Improving a minibinder against a ribonuclease P protein

A phenylalanine on a helix, with aliphatic side chains nearby and lysines and arginines around them, marks the binding site on this target, the ribonuclease P protein component from Bacteroidota.

Target sequence: MNPPSRLSFEKSDRLCSQRRISEIFRTGSVLFNHPLKVLYLPNDTQLSRVVISVPKRLFKRAVKRNQIKRQIREILRKAHFRDFTTTGVDLCLLFIGKEIPDYKFLNEKIKDVLGKISKRVESGTLPSSDNID

Starting binder, 63 residues: MSPLEELLEALRNAGDREEQIEIAAEFLREEYGIDFTPPSSDPDERFDRAYSAAEVLDDLEDD

Computed backbone of the complex, before any changes:
Amino acid sequence: MNPPSRLSFEKSDRLCSQRRISEIFRTGSVLFNHPLKVLYLPNDTQLSRVVISVPKRLFKRAVKRNQIKRQIREILRKAHFRDFTTTGVDLCLLFIGKEIPDYKFLNEKIKDVLGKISKRVESGTLPSSDNID
Amino acid sequence: MSPLEELLEALRNAGDREEQIEIAAEFLREEYGIDFTPPSSDPDERFDRAYSAAEVLDDLEDD
Repeated sequence: MNPPSRLSFEKSDRLCSQRRISEIFRTGSVLFNHPLKVLYLPNDTQLSRVVISVPKRLFKRAVKRNQIKRQIREILRKAHFRDFTTTGVDLCLLFIGKEIPDYKFLNEKIKDVLGKISKRVESGTLPSSDNID
Repeated sequence: MSPLEELLEALRNAGDREEQIEIAAEFLREEYGIDFTPPSSDPDERFDRAYSAAEVLDDLEDD
């Protein structure tokens, strides 16, 4: 008997292509919701992918950077990021806060960003830059 | 000193935003073979996109 669903962050959920990441930063839509900066483009599938970045200039210790990445991956897994939109989206998610975040606070911010992205992708409106306070 | 740290030092020494954009674009070309030319007319946006791409790609290589 195999457990039919593990809410896991699979390799297929990861955005690994340097070319695709570059394209997202070149032409993608931007959302800011401190402590998150997100760039995104729709893809031609029904499944979303993400690269998570925590800048070395803000966190010198790899242990702390990996701790933040683990929090974000857990939140995305529980939010069902893989199929949170009908049209799949490729996301670059940057953490730009100066301290290890409170999990509940980060969860609220991530869910807010995902909701905004979902609305914009389904409406067909993709602004090149946008600030969310 | 890592390549991203060298980029940051060069950016601090740049004379204006247009020079910063050129430095970041050259970094992406040299390190990743990427021709980075965002379509925006806003120089602050062009710089932010180039530098953020460099940060993400550098972080990707560490993992």

Every structure and every effect on binding described here comes from computation, not experiment. The binder lays its third helix across that phenylalanine, target Phe25, and each round mutates the working design, meaning the best binder so far.

Round 1 changes Tyr32 to Phe, Pro39 to Ala and Leu60 to Glu. The tyrosine rests on target Gln18, the proline on target Thr27, and the leucine grazes a patch including target Ile21 and Val51. The thing to know about this trio is that it weakens the predicted interaction. Phe32 keeps its contact, Ala39 loses target Thr27, and Glu60 makes a backbone hydrogen bond with target Arg14. Glu60 also presses a charge against nonpolar target Val51, a possible cost.

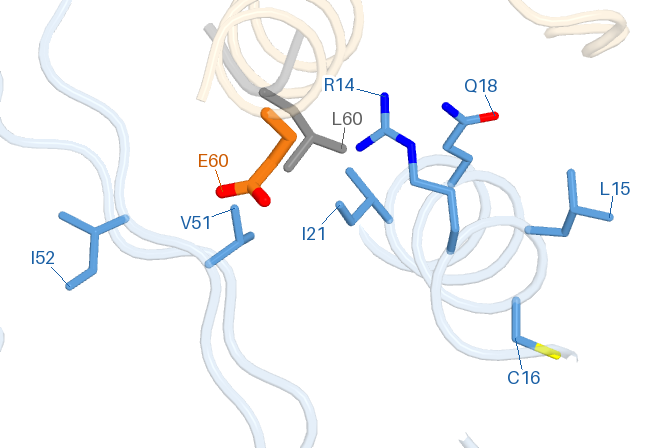
Leu60 to Glu, with the old side chain gray, the new one orange, and target residues including Arg14, Ile21 and Val51 blue. The close-ups each come from a single predicted structure, whose polar contacts are dashed; the text counts only contacts that most of the models share.

Round 2 changes Glu45 to Arg, Tyr51 to Met and Asp58 to Gly. Glu45 has no steady partner, Tyr51 lies against target Arg57, and Asp58 pairs with target Lys56. The predicted binding verdict: much worsened. None of the replacements holds a contact. Removing acids probably suits this basic surface poorly, and glycine may loosen the helix.

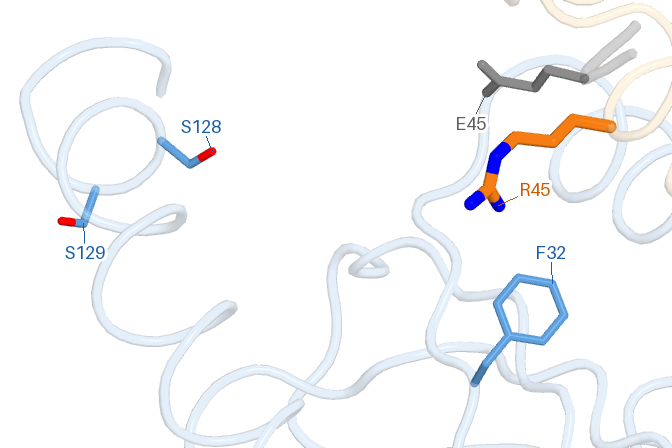
Glu45 to Arg, with target Phe32, Ser128 and Ser129.

Round 3 changes Thr37 to Ser, Ala53 to Gly and Glu55 to Leu. Thr37 brushes target Arg26, Ala53 sits on target Phe25, and Glu55 forms a salt bridge with target Arg57. This binder is expected to engage far less tightly than the working design. It cannot be placed reliably on the target, so lost packing and charge pairing are only plausible causes.

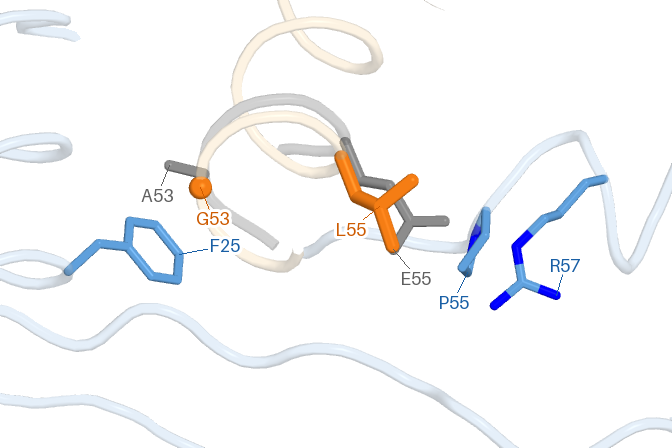
Glu55 to Leu and Ala53 to Gly, with target Phe25, Pro55 and Arg57.

Round 4 changes Tyr51 to Arg, Glu55 to Gln and Val56 to Arg. The first two contact target Arg57, while Val56 nestles among target Phe25, Val51, Ser53 and Leu94. Together they greatly weaken the modelled interaction. No dependable binding arrangement emerges, perhaps because the new arginines face a like charge and a largely nonpolar patch.

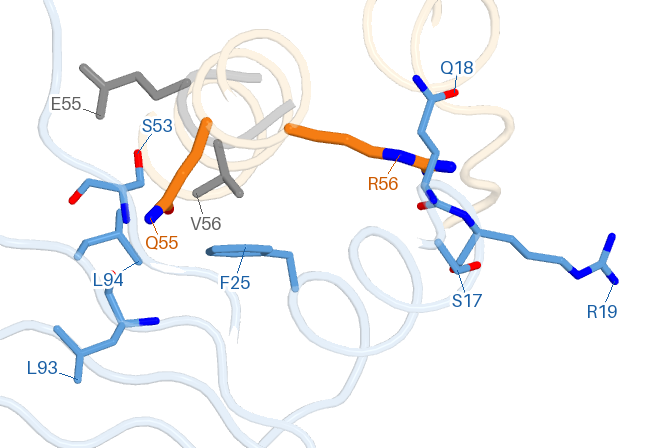
Val56 to Arg and Glu55 to Gln, laid onto the earlier pose, with target Phe25, Ser53 and Leu94.

Round 5 changes only Ala53 to Leu, where a methyl group meets target Phe25. The computed verdict on binding: improved. Leu53 keeps that contact and also reaches target Ile21 and Ser22, so it likely fills space that alanine leaves empty. This becomes the working design.

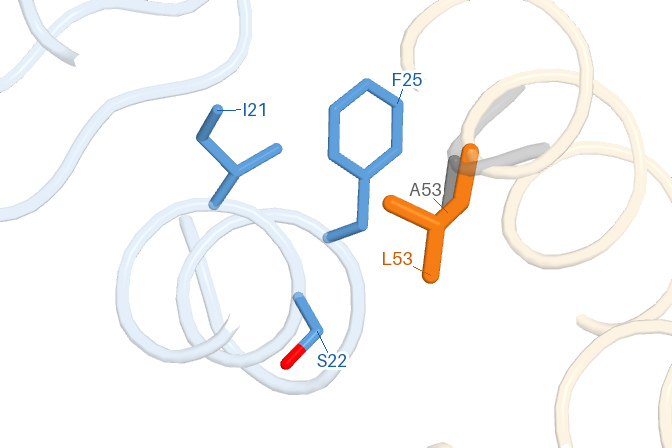
Ala53 to Leu, with target Ile21, Ser22 and Phe25.

Round 6 changes Asp48 to Glu, Leu53 to Lys and Leu57 to Tyr. Asp48 pairs with target Lys37, Leu53 covers target Ile21 and Phe25, and Leu57 touches target Gln18. The variant is predicted to hold far less tightly than the working design. Its placement is uncertain, but a lysine facing nonpolar side chains is a reasonable suspect.

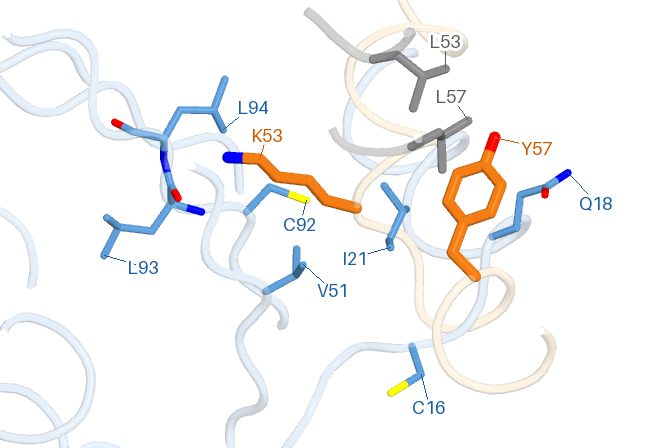
Leu57 to Tyr and Leu53 to Lys, laid onto the earlier pose, with target Gln18, Ile21 and Leu94.

Round 7 changes Pro39 to Asp, Leu53 to His and Val56 to Gln. The proline lies against target Arg26 and Thr27, and the other two share target Phe25. This set sharply weakens the predicted interaction. Asp39 makes a backbone hydrogen bond with target Arg26, and His53 bonds to target Ser22, but contact with target Ile21 and Leu94 is lost at positions 53 and 56. New hydrogen bonds apparently cannot replace hydrophobic packing here.

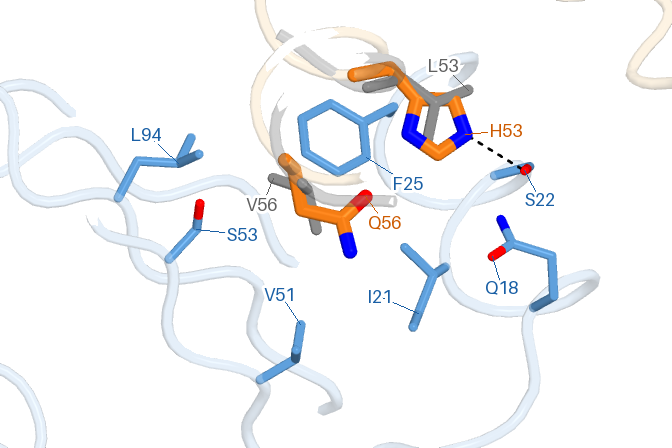
Val56 to Gln and Leu53 to His, with target Ile21, Ser22, Phe25 and Leu94.

Round 8 changes Phe36 to Glu, Ser52 to Asp and Asp63 to Gln. Phe36 covers target Phe25 and Arg26, Ser52 hydrogen bonds to target Lys37, and Asp63 pairs with target Lys69. The verdict on modelled binding: much worsened. Glu36 pairs with target Arg26, Asp52 takes over target Lys37 from binder Asp48, and Gln63 bonds to target Arg14. Target Phe25 loses its aromatic neighbour, which may outweigh these new bonds.

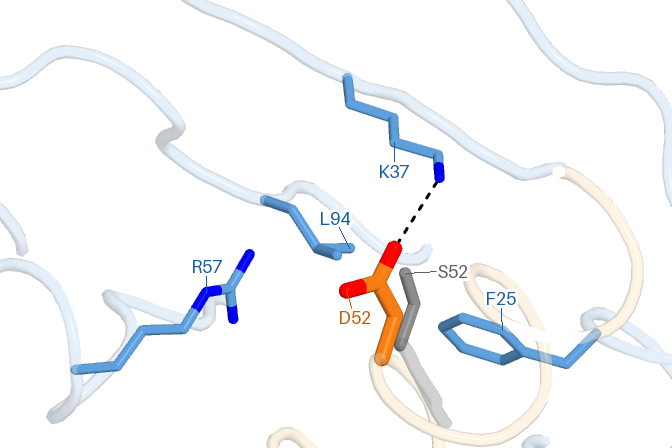
Ser52 to Asp, with target Phe25, Lys37 and Leu94.

Round 9 changes Glu55 to Tyr, replacing a salt bridge partner of target Arg57. The binder bearing it is predicted to engage less tightly than the working design. The ring settles on target Pro55 and Leu94, but that packing seems worth less than the charge pair.

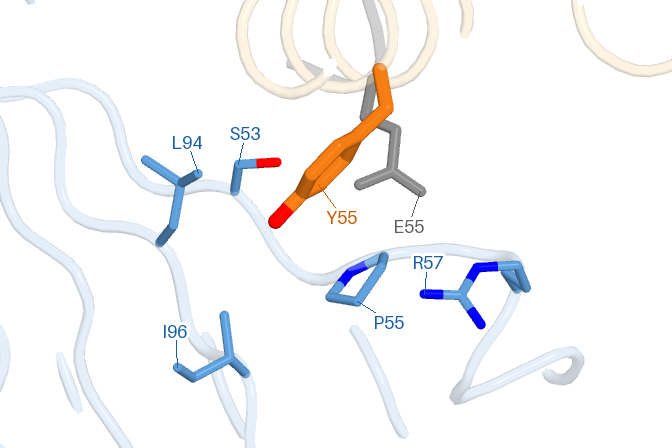
Glu55 to Tyr, with target Pro55, Arg57 and Leu94.

Round 10 changes Tyr32 to Gln, Arg49 to Gln and Asp59 to Glu. Tyr32 contacts target Gln18, Arg49 hydrogen bonds to the backbone of target Phe25 and Gly28, and Asp59 links target Ser53 and Lys69. The combination greatly weakens the computed interaction. Both glutamines merely skim the target, and Glu59 keeps the salt bridge but drops the bond to target Ser53. The lost hydrogen bonds probably add up.

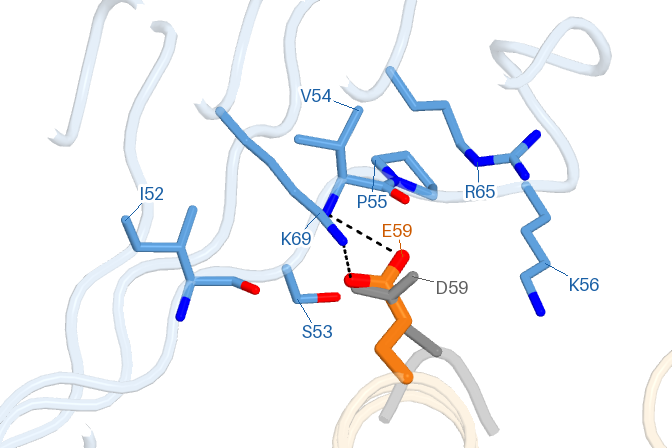
Asp59 to Glu, with target Ser53, Val54 and Lys69.

Round 11 changes Asp48 to Ser, Ser52 to Asp and Asp63 to Gln. The first two share target Lys37, and Asp63 pairs with target Lys69. The predicted binding verdict: improved. Asp52 now forms the salt bridge with target Lys37 while lying against target Phe25 and Leu94, and Ser48 and Gln63 make only glancing contact. All three mutations carry forward. Two also appear in round 8, which suggests that the trouble there is Phe36 to Glu, or having acids at both 48 and 52.

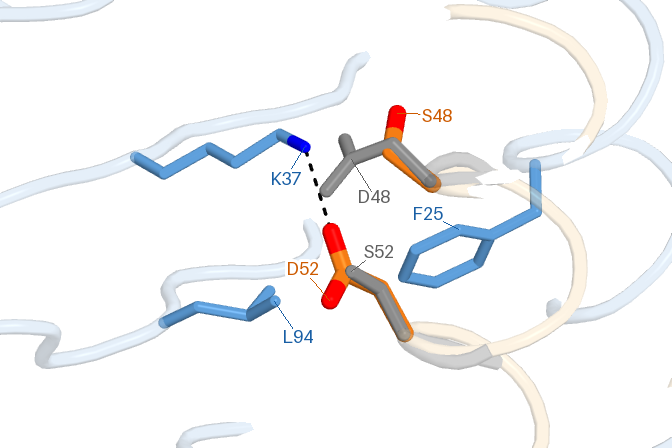
Ser52 to Asp and Asp48 to Ser, with target Phe25, Lys37 and Leu94.

Round 12 changes Ile34 to Leu, Pro38 to Ala and Tyr51 to Phe. Ile34 rests on target Ser22, Pro38 on target Arg26, and Tyr51 now just grazes target Arg57. This binder is expected to engage more tightly than the working design, and replaces it. Leu34 keeps its partner, Ala38 mostly lets go, and Phe51 lies against target Arg57. That firmer ring contact may help, though no single mutation can take the credit.

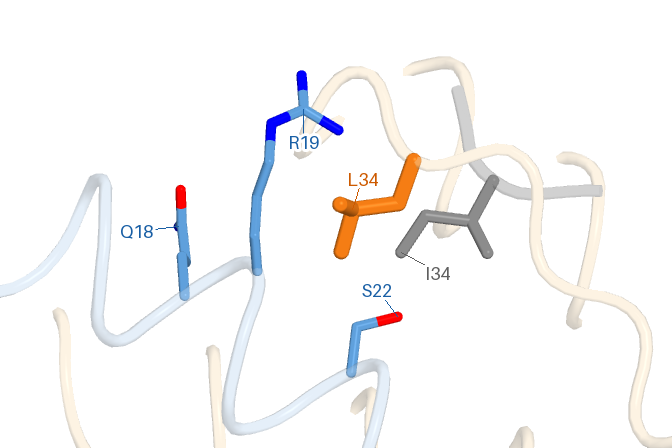
Ile34 to Leu, with target Gln18, Arg19 and Ser22.

Round 13 changes Asp52 to Ile, at the position touching target Phe25, Lys37 and Leu94. The thing to know about this mutation is that it weakens the predicted interaction. Isoleucine touches the same residues but cannot form the salt bridge, so the charge appears to matter.

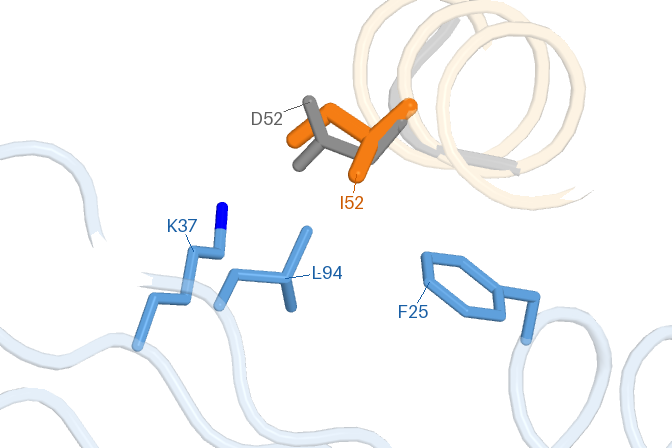
Asp52 to Ile, with target Phe25, Lys37 and Leu94.

Round 14 changes Phe51 to Val, Asp58 to Asn and Leu60 to Val. Phe51 meets target Arg57, Asp58 pairs with target Lys56, and Leu60 brushes target Ile21 and Val51. The computed verdict on binding: worsened. Val51 retains its partner and Val60 finds target Cys16, but neutral Asn58 gives up the salt bridge, a likely contributor.

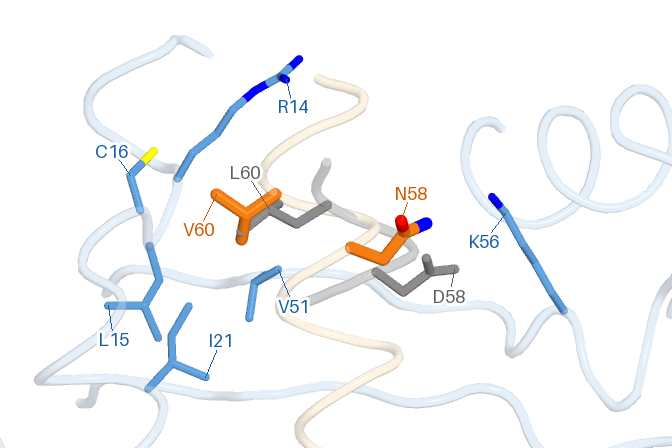
Leu60 to Val and Asp58 to Asn, with target Cys16, Val51 and Lys56.

Round 15 changes Leu8 to Glu in the first helix, where the leucine scarcely reaches target Arg57. The variant is predicted to hold about as tightly as the working design, and is not kept. Glu8 is similarly peripheral, and an acid probably gains little without a close partner.

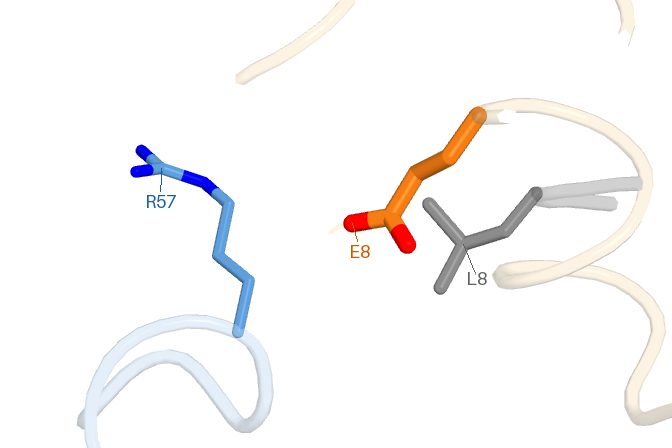
Leu8 to Glu, with target Arg57.

Round 16 changes Glu45 to Leu, Asp59 to Tyr and Glu61 to Asp. Glu45 skims target Val30, Glu61 has no lasting contact, and Asp59 bonds to target Ser53, Val54 and Lys69. These mutations severely weaken the modelled interaction. No trustworthy pose results, possibly because a bulky ring cannot reproduce the aspartate's polar network.

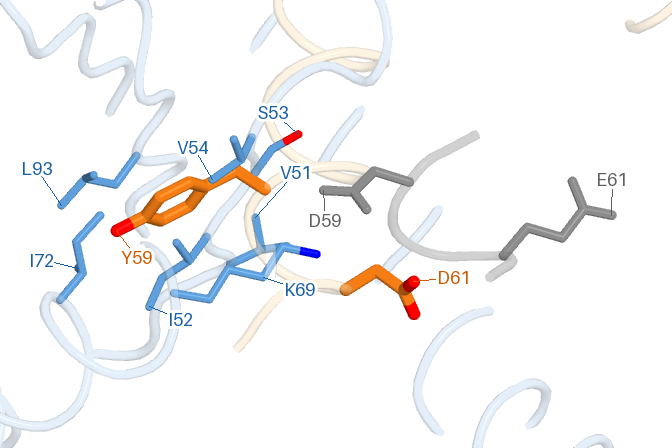
Asp59 to Tyr and Glu61 to Asp, laid onto the earlier pose, with target Ser53, Val54 and Lys69.

Round 17 changes Leu4 to Met, at a first-helix position without a steady target partner. The predicted binding verdict: essentially steady. Methionine finds no partner either, and the working design stays as it is.

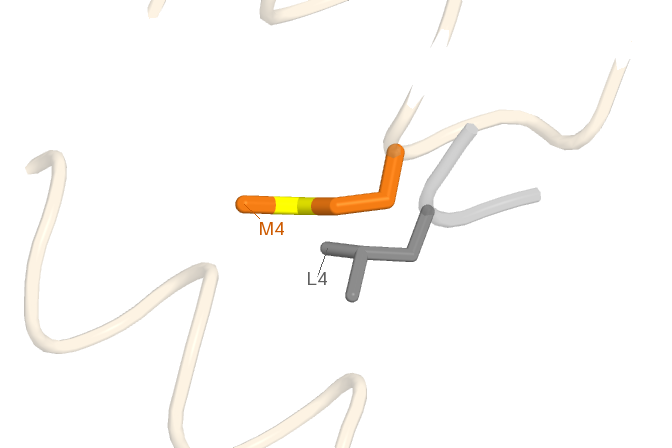
Leu4 to Met, with no target residue near enough to draw.

The best design is the one from round 12, predicted to bind far better than the start. It carries Ile34 to Leu, Pro38 to Ala, Asp48 to Ser, Tyr51 to Phe, Ser52 to Asp, Ala53 to Leu and Asp63 to Gln.

Final sequence: MSPLEELLEALRNAGDREEQIEIAAEFLREEYGLDFTAPSSDPDERFSRAFDLAEVLDDLEDQ

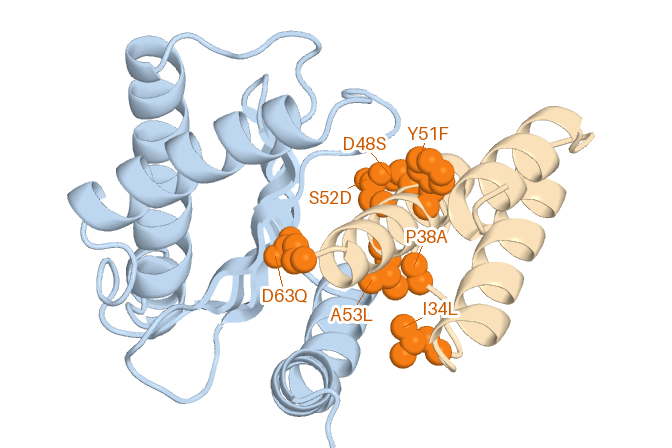
The whole final complex, with the target pale blue, the binder pale orange and the side chains that differ from the start as orange spheres.

For this target, the predictions favor surrounding Phe25 with nonpolar binder side chains: Phe36, Leu53 and Val56. Of these, Leu53 is supported by a single mutation. Around that core they favor acids with definite partners: Asp52 for target Lys37, Glu55 for target Arg57, Asp58 for target Lys56, and Asp59 for target Ser53 and Lys69. The evidence is most direct at binder positions 52 and 55. The best design also keeps Arg49 bonded to the target backbone and sets Phe51 against target Arg57.

The predictions argue against trading those salt bridges for packing and, on the evidence of combined mutations, against polar or charged side chains at binder positions 36, 53 and 56 or glycine in the third helix. The peripheral first-helix positions tried appear to offer little either way.